Designing an antibody Fv against a Hyphomonas chaperone domain

A largely helical surface that mixes acidic side chains with hydrophobic ones poses a chemical problem: a binder must cover the nonpolar patches while compensating the nearby carboxylates for the water they lose. Our site is of this kind, and lies on the ubiquinol-cytochrome c chaperone domain-containing protein from Hyphomonas.

Target sequence: MQEAKGFPMLWARRKRTNIKRTAGALHSGMVMASLEPALYERGLAIDTFEGRAAMVTAHASLLIPRLNAMEARDGDRLAEAVNALILDGFDASFREKGVGDSSIARKMRKLAEVHYGLGKSLAEAYAVEDNARADAVAACVRRNAICMPDKEIELADYLLVRRQWLADQPDEAFLSGALFWKSLV

Starting Fv: VH: QVQLVQSGAEVKKPGASVKVSCKASGYDFTDSYINWMRQAPGQGLEWMGWINPLSGSTTYADKFQGRVTFTLDTSISTAYMELSRLRSDDTAVYYCARSEPWSPSSSGLEIWGQGTLVTVSS VL: DVVMTQSPLSLPVTLGQPASISCRSSQSRVNFRGIDPLHWYLQKPGQSPQLLIYEVSKRFSGVPDRFSGSGSGTDFTLKISRVEAEDVGVYYCMQSYFLRNTFGQGTKLEIK

Folding the sequences together gives this model.
């Protein structure tokens, strides 16, 4: 409560964030954006289990830092919860494919290493100065082979546009879970 | 009617700063990016950067990084460009123009201000 | 950064004759929607620039159909099928790239 009594009373009435429900909504929207058919039809993503997982990681590399950038501690809690939901989704996907319990732990460890490795590499590319950022992101995308050959510039453009779009959203869109991922087309 | 109206001509000495205004009307000011360009006498157009009135986010062209600042007063639908440590080669007409928020899919710079001549002379 | 190169830089044309202006980008840029983000502007004497063609070939509202644009990748062309006196001015191409814009150096069209 930072302002005059009558005016700030509207802000003081903000609802407490339900972390579990809100992270669920944020995760669901992000996954839906990651699986948008246009990405795959245009070669910006590869339509394999590994390619879809890489696109989820690429979108997480946009959303999770945005959540951590929020002033409120709820941002960090949402980021942790969303990332946990991503890993749960990977595990569920292995089980749906019929991967047995004896193999799950090993496959999950490997996929988690890829997830965190790609996420870190993209985060480093985003941190490059504005004039070189697009090339850094394209190089990262190419090194990790997450799109069809010769689509790296287009995918880098997509990721940077999405990054700017998330930066432009008010914190309330994240805290309420009402973030709507506009279609590519 | 959509339009951008800029502030009047300015004469400045080297080392000073100049602040050019760009007032929008006929549309929701937060629906479009405001781009800034300049054009030295007899020369071509140079893009200086943009500001998003919705979020205050900015991008500056490399040449102007560190000398230019874009700001807003959304209550009067106005964008500002401030260029500091002026040199004689900053003499130019400065333009604002709006673009769609969907870069790079925008329809280009659809609506331009009338231009503001800034003269820097000793 | 992308470099945009126009040719010719000066284009004297006989009234009623066709004109053609080339714009070359140092790097091919296709946006995530599969579109070349290349635009053309005309700055008439004493006026602000005005949009003529967007996304390579799309005419902006009110632009006569004697103006057409074509090209892809790194090579783009603006054509005027029959030059009129009102077409005098400087033509600029501009490419958008990751939220950054780059103009060509301009082509001055004059009636000889």
């Amino acid at each position: 409560m930072q302002e005059a009594k009558g005016f700030p009373m509207l802000w003081a009435r903000r609802k407490r964030t339900n972390i579990k429900r809100t992270a669920g909504a944020l995760h669901s929207g992000m996954v839906m954006a990651s699986l948008e058919p246009a990405l795959y039809e245009r070669g910006l993503a590869i339509d394999t289990f590994e390619g879809r997982a890489a696109m989820v990681t690429a979108h997480a590399s946009l959303l999770i830092p945005r959540l951590n950038a929020m002033e409120a501690r709820d941002g960090d809690r949402l980021a942790e919860a969303v990332n946990a939901l991503i890993l749960d989704g990977f595990d569920a996907s292995f089980r749906e494919k019929g991967v047995g319990d004896s193999s799950i732990a090993r496959k999950m460890r490997k996929l988690a290493e890829v997830h965190y490795g790609l996420g870190k590499s993209l985060a480093e590319a985003y941190a490059v100065e504005d004039n070189a950022r697009a090339d850094a992101v394209a190089a990262c995308v190419r090194r990790n082979a997450i799109c069809m050959p010769d689509k790296e510039i287009e995918l880098a453009d997509y990721l940077l546009v999405r990054r700017q779009w998330l930066a432009d959203q008010p914190d309330e869109a994240f805290l309420s879970g009402a973030l709507f991922w506009k279609s590519l087309v | 009617q959509v339009q951008l109206v800029q502030s009047g001509a300015e004469v400045k000495k080297p080392g000073a700063s100049v602040k050019v205004s760009c007032k929008a009307s006929g549309y929701d000011f937060t629906d479009s990016y405001i781009n800034w360009m300049r054009q030295a006498p007899g020369q071509g157009l140079e893009w200086m950067g943009w500001i998003n009135p919705l979020s205050g986010s900015t991008t500056y062209a490399d040449k102007f990084q560190g000398r230019v600042t874009f700001t807003l007063d959304t209550s009067i639908s106005t964008a500002y460009m401030e260029l500091s440590r002026l040199r004689s080669d900053d003499t130019a007409v400065y333009y604002c123009a709006r673009s769609e928020p969907w870069s790079p899919s925008s329809s280009g710079l659809e609506i331009w201000g009338q231009g503001t001549l800034v003269t820097v002379s000793s | 950064d992308v470099v945009m190169t126009q040719s010719p830089l000066s284009l004297p044309v006989t009234l009623g004759q066709p004109a053609s202006i080339s714009c070359r980008s140092s790097q091919s840029r296709v946006n995530f929607r599969g579109i070349d983000p290349l635009h053309w502007y005309l700055q008439k004497p004493g006026q602000s620039p005005q949009l003529l063609i967007y996304e390579v070939s799309k005419r902006f509202s009110g632009v006569p159909d004697r103006f057409s644009g074509s090209g892809s990748g790194t090579d783009f062309t603006l054509k005027i099928s029959r030059v009129e006196a009102e077409d005098v001015g400087v033509y600029y191409c501009m490419q958008s790239y990751f939220l950054r814009n780059t103009f060509g150096q301009g082509t001055k069209l004059e009636i000889k």

Binder residues carry H: or L: for the heavy or light chain, and target residues have no prefix. Numbering is sequential along each chain and follows no antibody scheme. All structures here, and all effects on binding, are computed rather than measured. Each round mutates the incumbent, the best design so far.

1. The H:S107G variant's predicted affinity is about the same as the incumbent's. Neither serine nor glycine makes a steady target contact from this CDR-H3 position, so the hydroxyl appears dispensable. The starting design stays.

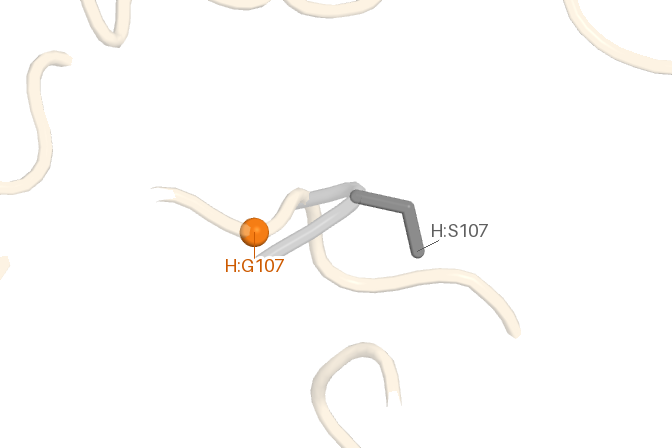
Close-up of H:S107G, with the old side chain gray and the new one orange; target residues, blue in these views, are too distant to appear here. Dashes in these pictures mark polar contacts in a single prediction; the discussion ignores those that don't recur across predictions.

2. Carrying H:W102E/L:V30H/L:F32R, the Fv is expected to bind far more weakly than the incumbent. Beforehand, H:Trp102 of CDR-H3 rests on Lys182. In CDR-L1, L:Val30 meets Glu154, and L:Phe32 lies against Asp157, Tyr158, Val161 and Leu184. The variant cannot be placed reliably on the target. Trading three hydrophobic side chains for polar ones plausibly removes needed packing, but their effects cannot be separated. None is kept.

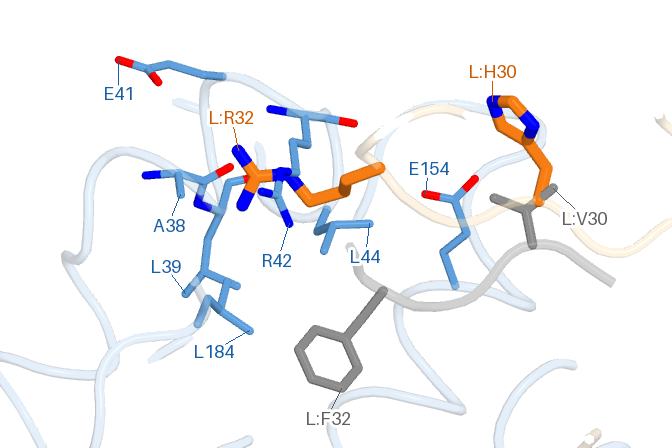
L:F32R and L:V30H, with the variant laid onto the earlier pose, near Arg42, Leu44, Glu154 and Leu184.

3. Next is H:Y33E/H:S57I/L:Y97E. Predicted verdict: a large loss. In the incumbent, H:Tyr33 of CDR-H1 grazes Gln164 and Asp168, H:Ser57 of CDR-H2 hydrogen-bonds to both, and L:Tyr97 of CDR-L3 touches Ala134 and bonds to Asp135. No trustworthy pose emerges for the variant. Lost hydrogen bonds and repulsion between the new glutamates and the target's aspartates could both contribute. The incumbent stands.

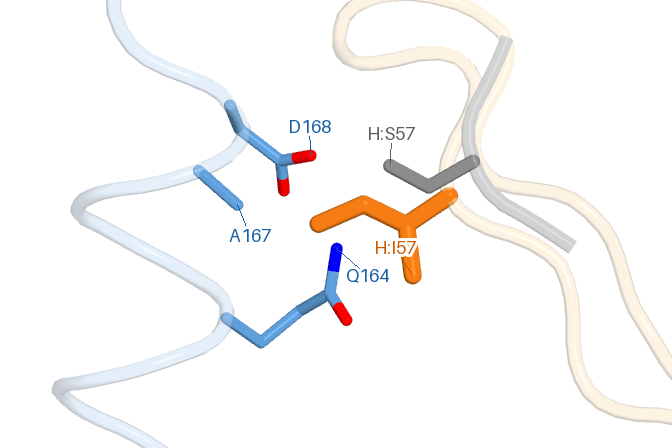
H:S57I, with the variant laid onto the earlier pose, beside Gln164, Ala167 and Asp168.

4. Between the incumbent and the L:N31H variant, the prediction favors neither. Both side chains only brush Glu154 and Asp157 from CDR-L1. Elsewhere, L:Arg33 and L:Phe98 gain hydrogen bonds and L:Leu99 reaches Val161, while H:Asp62 leaves Asn131 and L:Arg29 loses its salt bridge to Asp135. These shifts may cancel, and the asparagine stays.

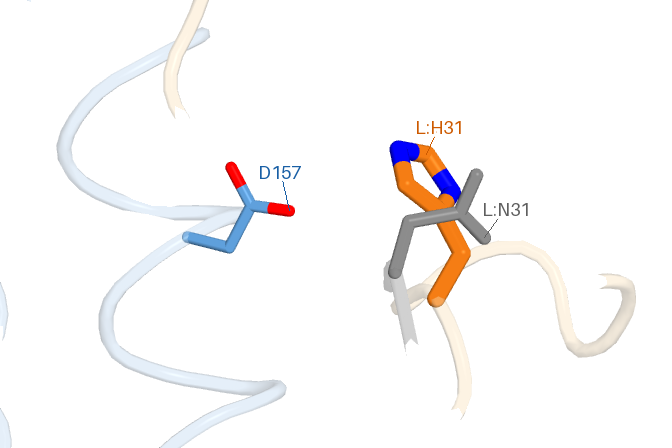
L:N31H beside Asp157.

5. The H:S106Y variant's modelled affinity is higher than the incumbent's. Neither residue holds a steady contact from this CDR-H3 position. The gains appear in CDR-L3: L:Tyr97 bonds to the Ile153 backbone and leans on Asp157, and the L:Phe98 backbone bonds to Asp157. An indirect effect on loop seating is possible, though the contacts do not show how. The variant becomes the incumbent.

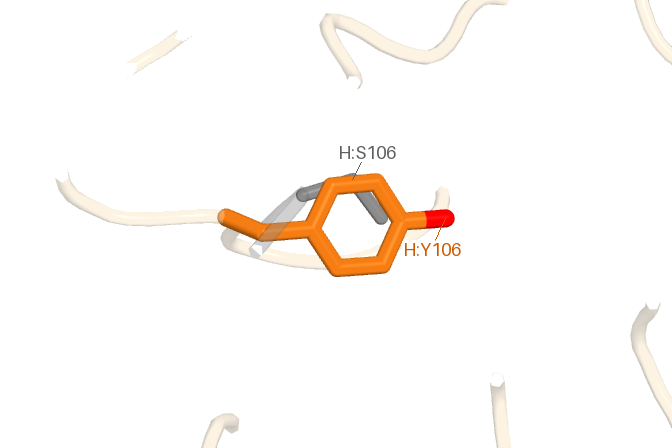
H:S106Y, with no target residue near enough to draw.

6. With H:N52K, the Fv is predicted to be a far weaker binder than the incumbent. H:Asn52 in CDR-H2 hydrogen-bonds to Asp168, whereas the lysine variant has no dependable pose. Lysine complements the aspartate's charge, but is probably too long for a spot where a short side chain already reaches its partner. The mutation is dropped.

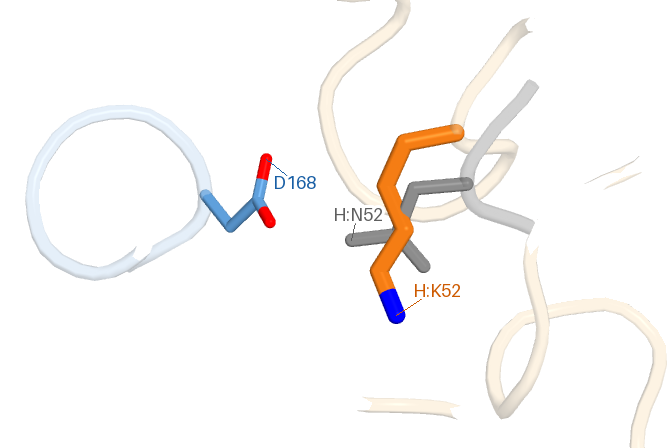
H:N52K beside Asp168.

7. Now consider L:R29G. Computed verdict: a loss. L:Arg29 in CDR-L1 forms a salt bridge with Asp135, and glycine makes no lasting contact. L:Val30 also leaves Glu154 and L:Tyr97 loses its bond to Ile153, although some new packing appears nearby. Since the bridge vanishes without net cost in round 4, a more flexible loop may share the blame. Arginine is retained.

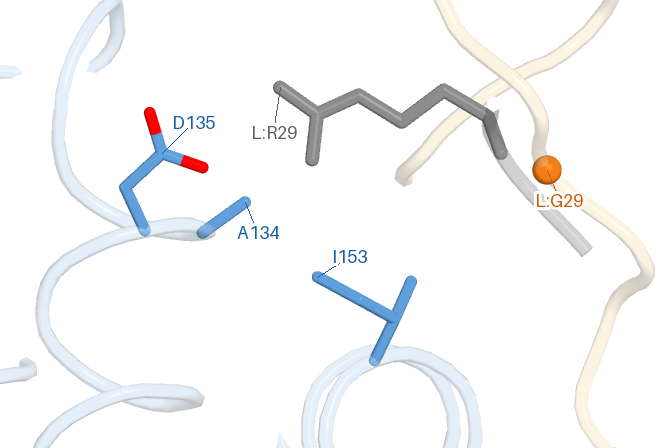
L:R29G near Ala134, Asp135 and Ile153.

8. Of the incumbent and the H:E100D/L:R33K/L:F98V variant, the better predicted binder is the variant, by far. In CDR-L3, L:Val98 keeps the phenylalanine's backbone bond to Asp157 and contact with Leu160, and adds packing against Ala134 and Asp157. In CDR-L1, the L:Arg33 backbone bond to Arg42 gives way to a glancing contact from lysine. Neither acid at H:100 in CDR-H3 steadily engages the target, and H:Trp102 loses a contact with Gln164. Compact valine may fit better, but no variant isolates its effect. All three mutations carry forward.

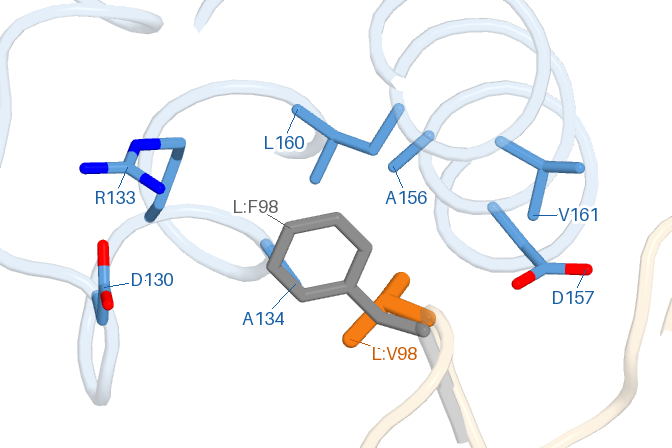
L:F98V among target residues including Ala134, Ala156, Asp157 and Leu160.

9. Compared with the incumbent's, the H:N52S variant's computed affinity is higher. Serine preserves the asparagine's hydrogen bond to Asp168, while H:Tyr33 now bonds to Gln164 and presses against Gln164 and Asp168. Together with round 6, this suggests that a short donor lets the heavy chain settle closer to the helix. Serine is adopted.

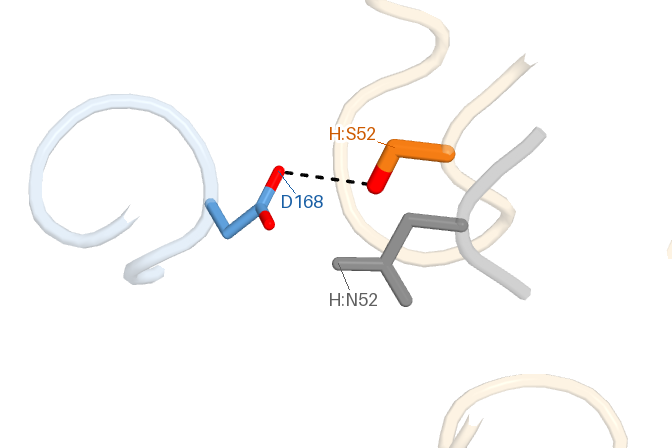
H:N52S beside Asp168.

10. Carrying L:F32D, the Fv is expected to bind far more weakly than the incumbent. L:Phe32 covers Asp157, Tyr158, Val161, Leu184 and Val185, and its backbone bonds to Arg42 and Asp157. The variant takes a different pose, with the aspartate against Ala139. A carboxylate presumably suits neither the hydrophobic patch nor the charge of Asp157. Phenylalanine stays.

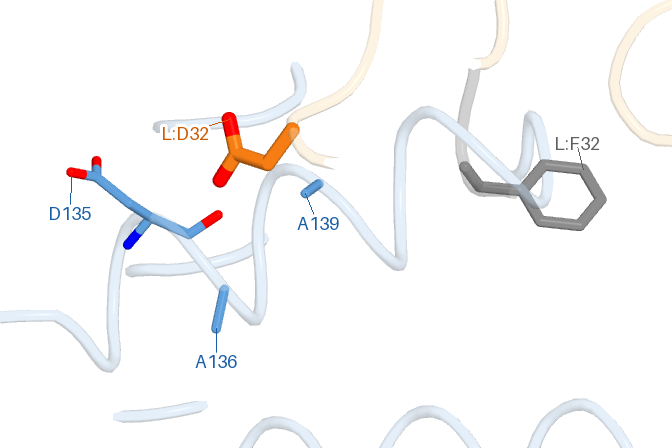
L:F32D, with the old binder laid onto the variant's pose, near Asp135, Ala136 and Ala139.

11. This round tests L:Y97N. Predicted verdict: a loss. L:Tyr97 bonds to the Ile153 backbone and lies along Ile153 and Asp157, while asparagine holds no steady contact. The neighboring L:Val98 loses its backbone bond, and L:Leu99 and H:Trp102 lose some packing. Asparagine can donate hydrogen bonds, but seems to lack the necessary reach and surface. The incumbent is unchanged.

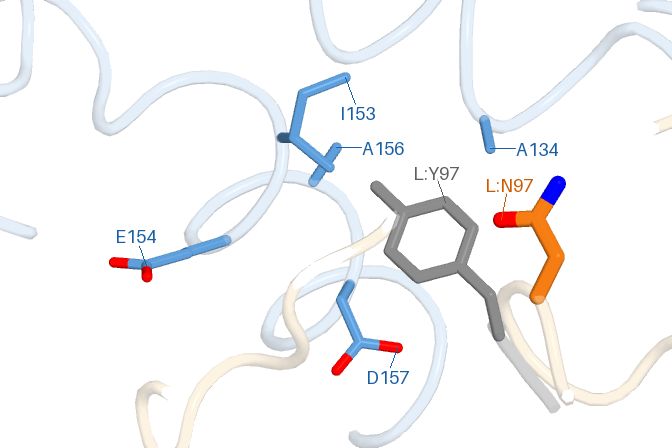
L:Y97N near Ile153, Glu154 and Asp157.

12. Of the incumbent and the L:F32Y variant, neither is modelled as the better binder. Tyrosine keeps the backbone bonds to Arg42 and Asp157 and the same packing, except with Val185. The shared ring appears to do the work, with the hydroxyl merely tolerated. The incumbent keeps its place.

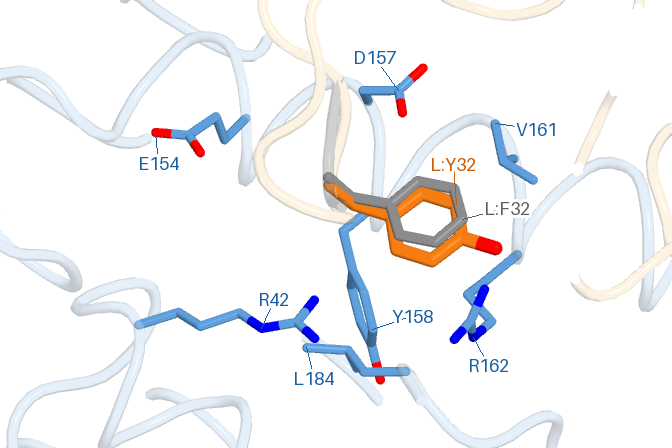
L:F32Y among Arg42, Asp157, Tyr158, Val161 and Leu184.

13. The L:F32H/L:Y97P/L:R100K variant's predicted affinity is far below the incumbent's. The pose changes: L:His32 sits on Ala138 and Ala139, away from the phenylalanine's patch, and L:Pro97 only skims Pro149, where tyrosine held Ile153 and Asp157. In CDR-L3, L:Lys100 lacks the arginine's contacts with Asp130 and Asn131. Lost ring packing and proline's backbone constraint are both plausible causes, but no single mutation can be blamed. All are discarded.

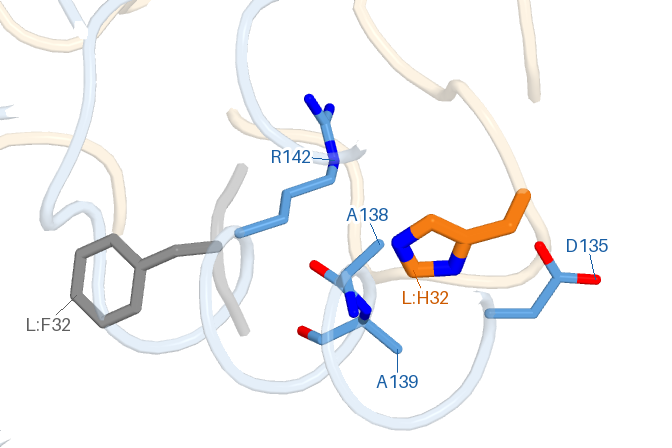
L:F32H, with the old binder laid onto the variant's pose, near Ala138, Ala139 and Arg142.

14. With L:N31K, the Fv is computed to bind far more weakly than the incumbent. L:Asn31 lightly touches Arg42, Glu154 and Asp157, whereas lysine finds no steady partner and the Fv docks differently. Such faint contacts do not explain so large a loss. Since histidine is tolerated in round 4, lysine's length or full charge may disturb CDR-L1. Asparagine remains.

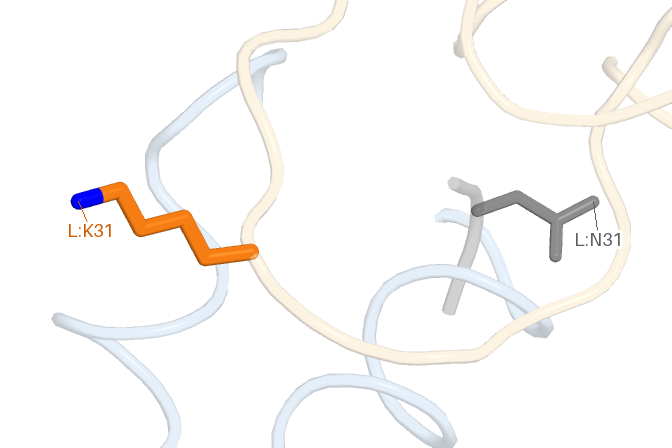
L:N31K, with the old binder laid onto the variant's pose and no target residue near enough to draw.

15. Consider H:W50N. Modelled verdict: a large loss. H:Trp50 in CDR-H2 rests against Gln164, and asparagine makes no stable contact. Gln164 also loses its bond from H:Tyr33 and its packing with H:Trp102, and L:Val98 leaves Ala134. The broad indole probably supports a cluster of aromatic residues around this glutamine. Tryptophan is kept.

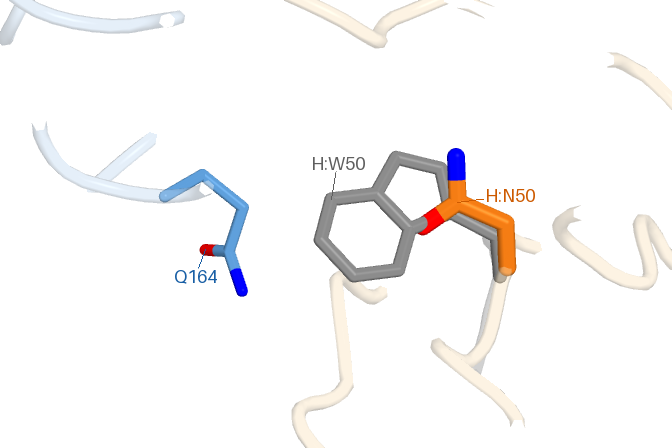
H:W50N beside Gln164.

The best design overall is the one from round 9, carrying H:N52S/H:E100D/H:S106Y/L:R33K/L:F98V. It is predicted to bind far better than the starting Fv, and its interface is modelled with confidence.

Final Fv: VH: QVQLVQSGAEVKKPGASVKVSCKASGYDFTDSYINWMRQAPGQGLEWMGWISPLSGSTTYADKFQGRVTFTLDTSISTAYMELSRLRSDDTAVYYCARSDPWSPSYSGLEIWGQGTLVTVSS VL: DVVMTQSPLSLPVTLGQPASISCRSSQSRVNFKGIDPLHWYLQKPGQSPQLLIYEVSKRFSGVPDRFSGSGSGTDFTLKISRVEAEDVGVYYCMQSYVLRNTFGQGTKLEIK

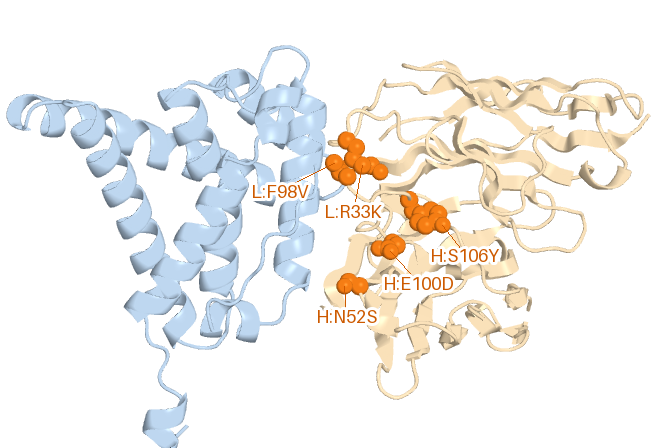
The whole final complex, with the target pale blue, the binder pale orange and the side chains that differ from the start as orange spheres.

What does this target want from a binder? In the light chain, the predictions favor phenylalanine or tyrosine at L:32 over the patch around Tyr158, Val161 and Leu184, tyrosine at L:97 reaching Ile153, and arginine at L:29 facing Asp135. Valine at L:98, against Ala134, Asp157 and Leu160, is favored in company with L:Lys33 and H:Asp100.

In the heavy chain, they favor tryptophan at H:50, which surrounds Gln164 together with H:Tyr33 and H:Trp102 in the final model, and a short hydrogen-bond donor at H:52 for Asp168. H:Ser55 and H:Ser57 add bonds to Asp168 and Gln164, respectively, and tyrosine at H:106 appears to help indirectly.

The predictions disfavor replacing the rings at H:50 or L:97 with a small amide, an acid at L:32, glycine at L:29, and lysine at H:52 or L:31. Acidic as this surface is, a positive charge seems useful only where its side chain also fits.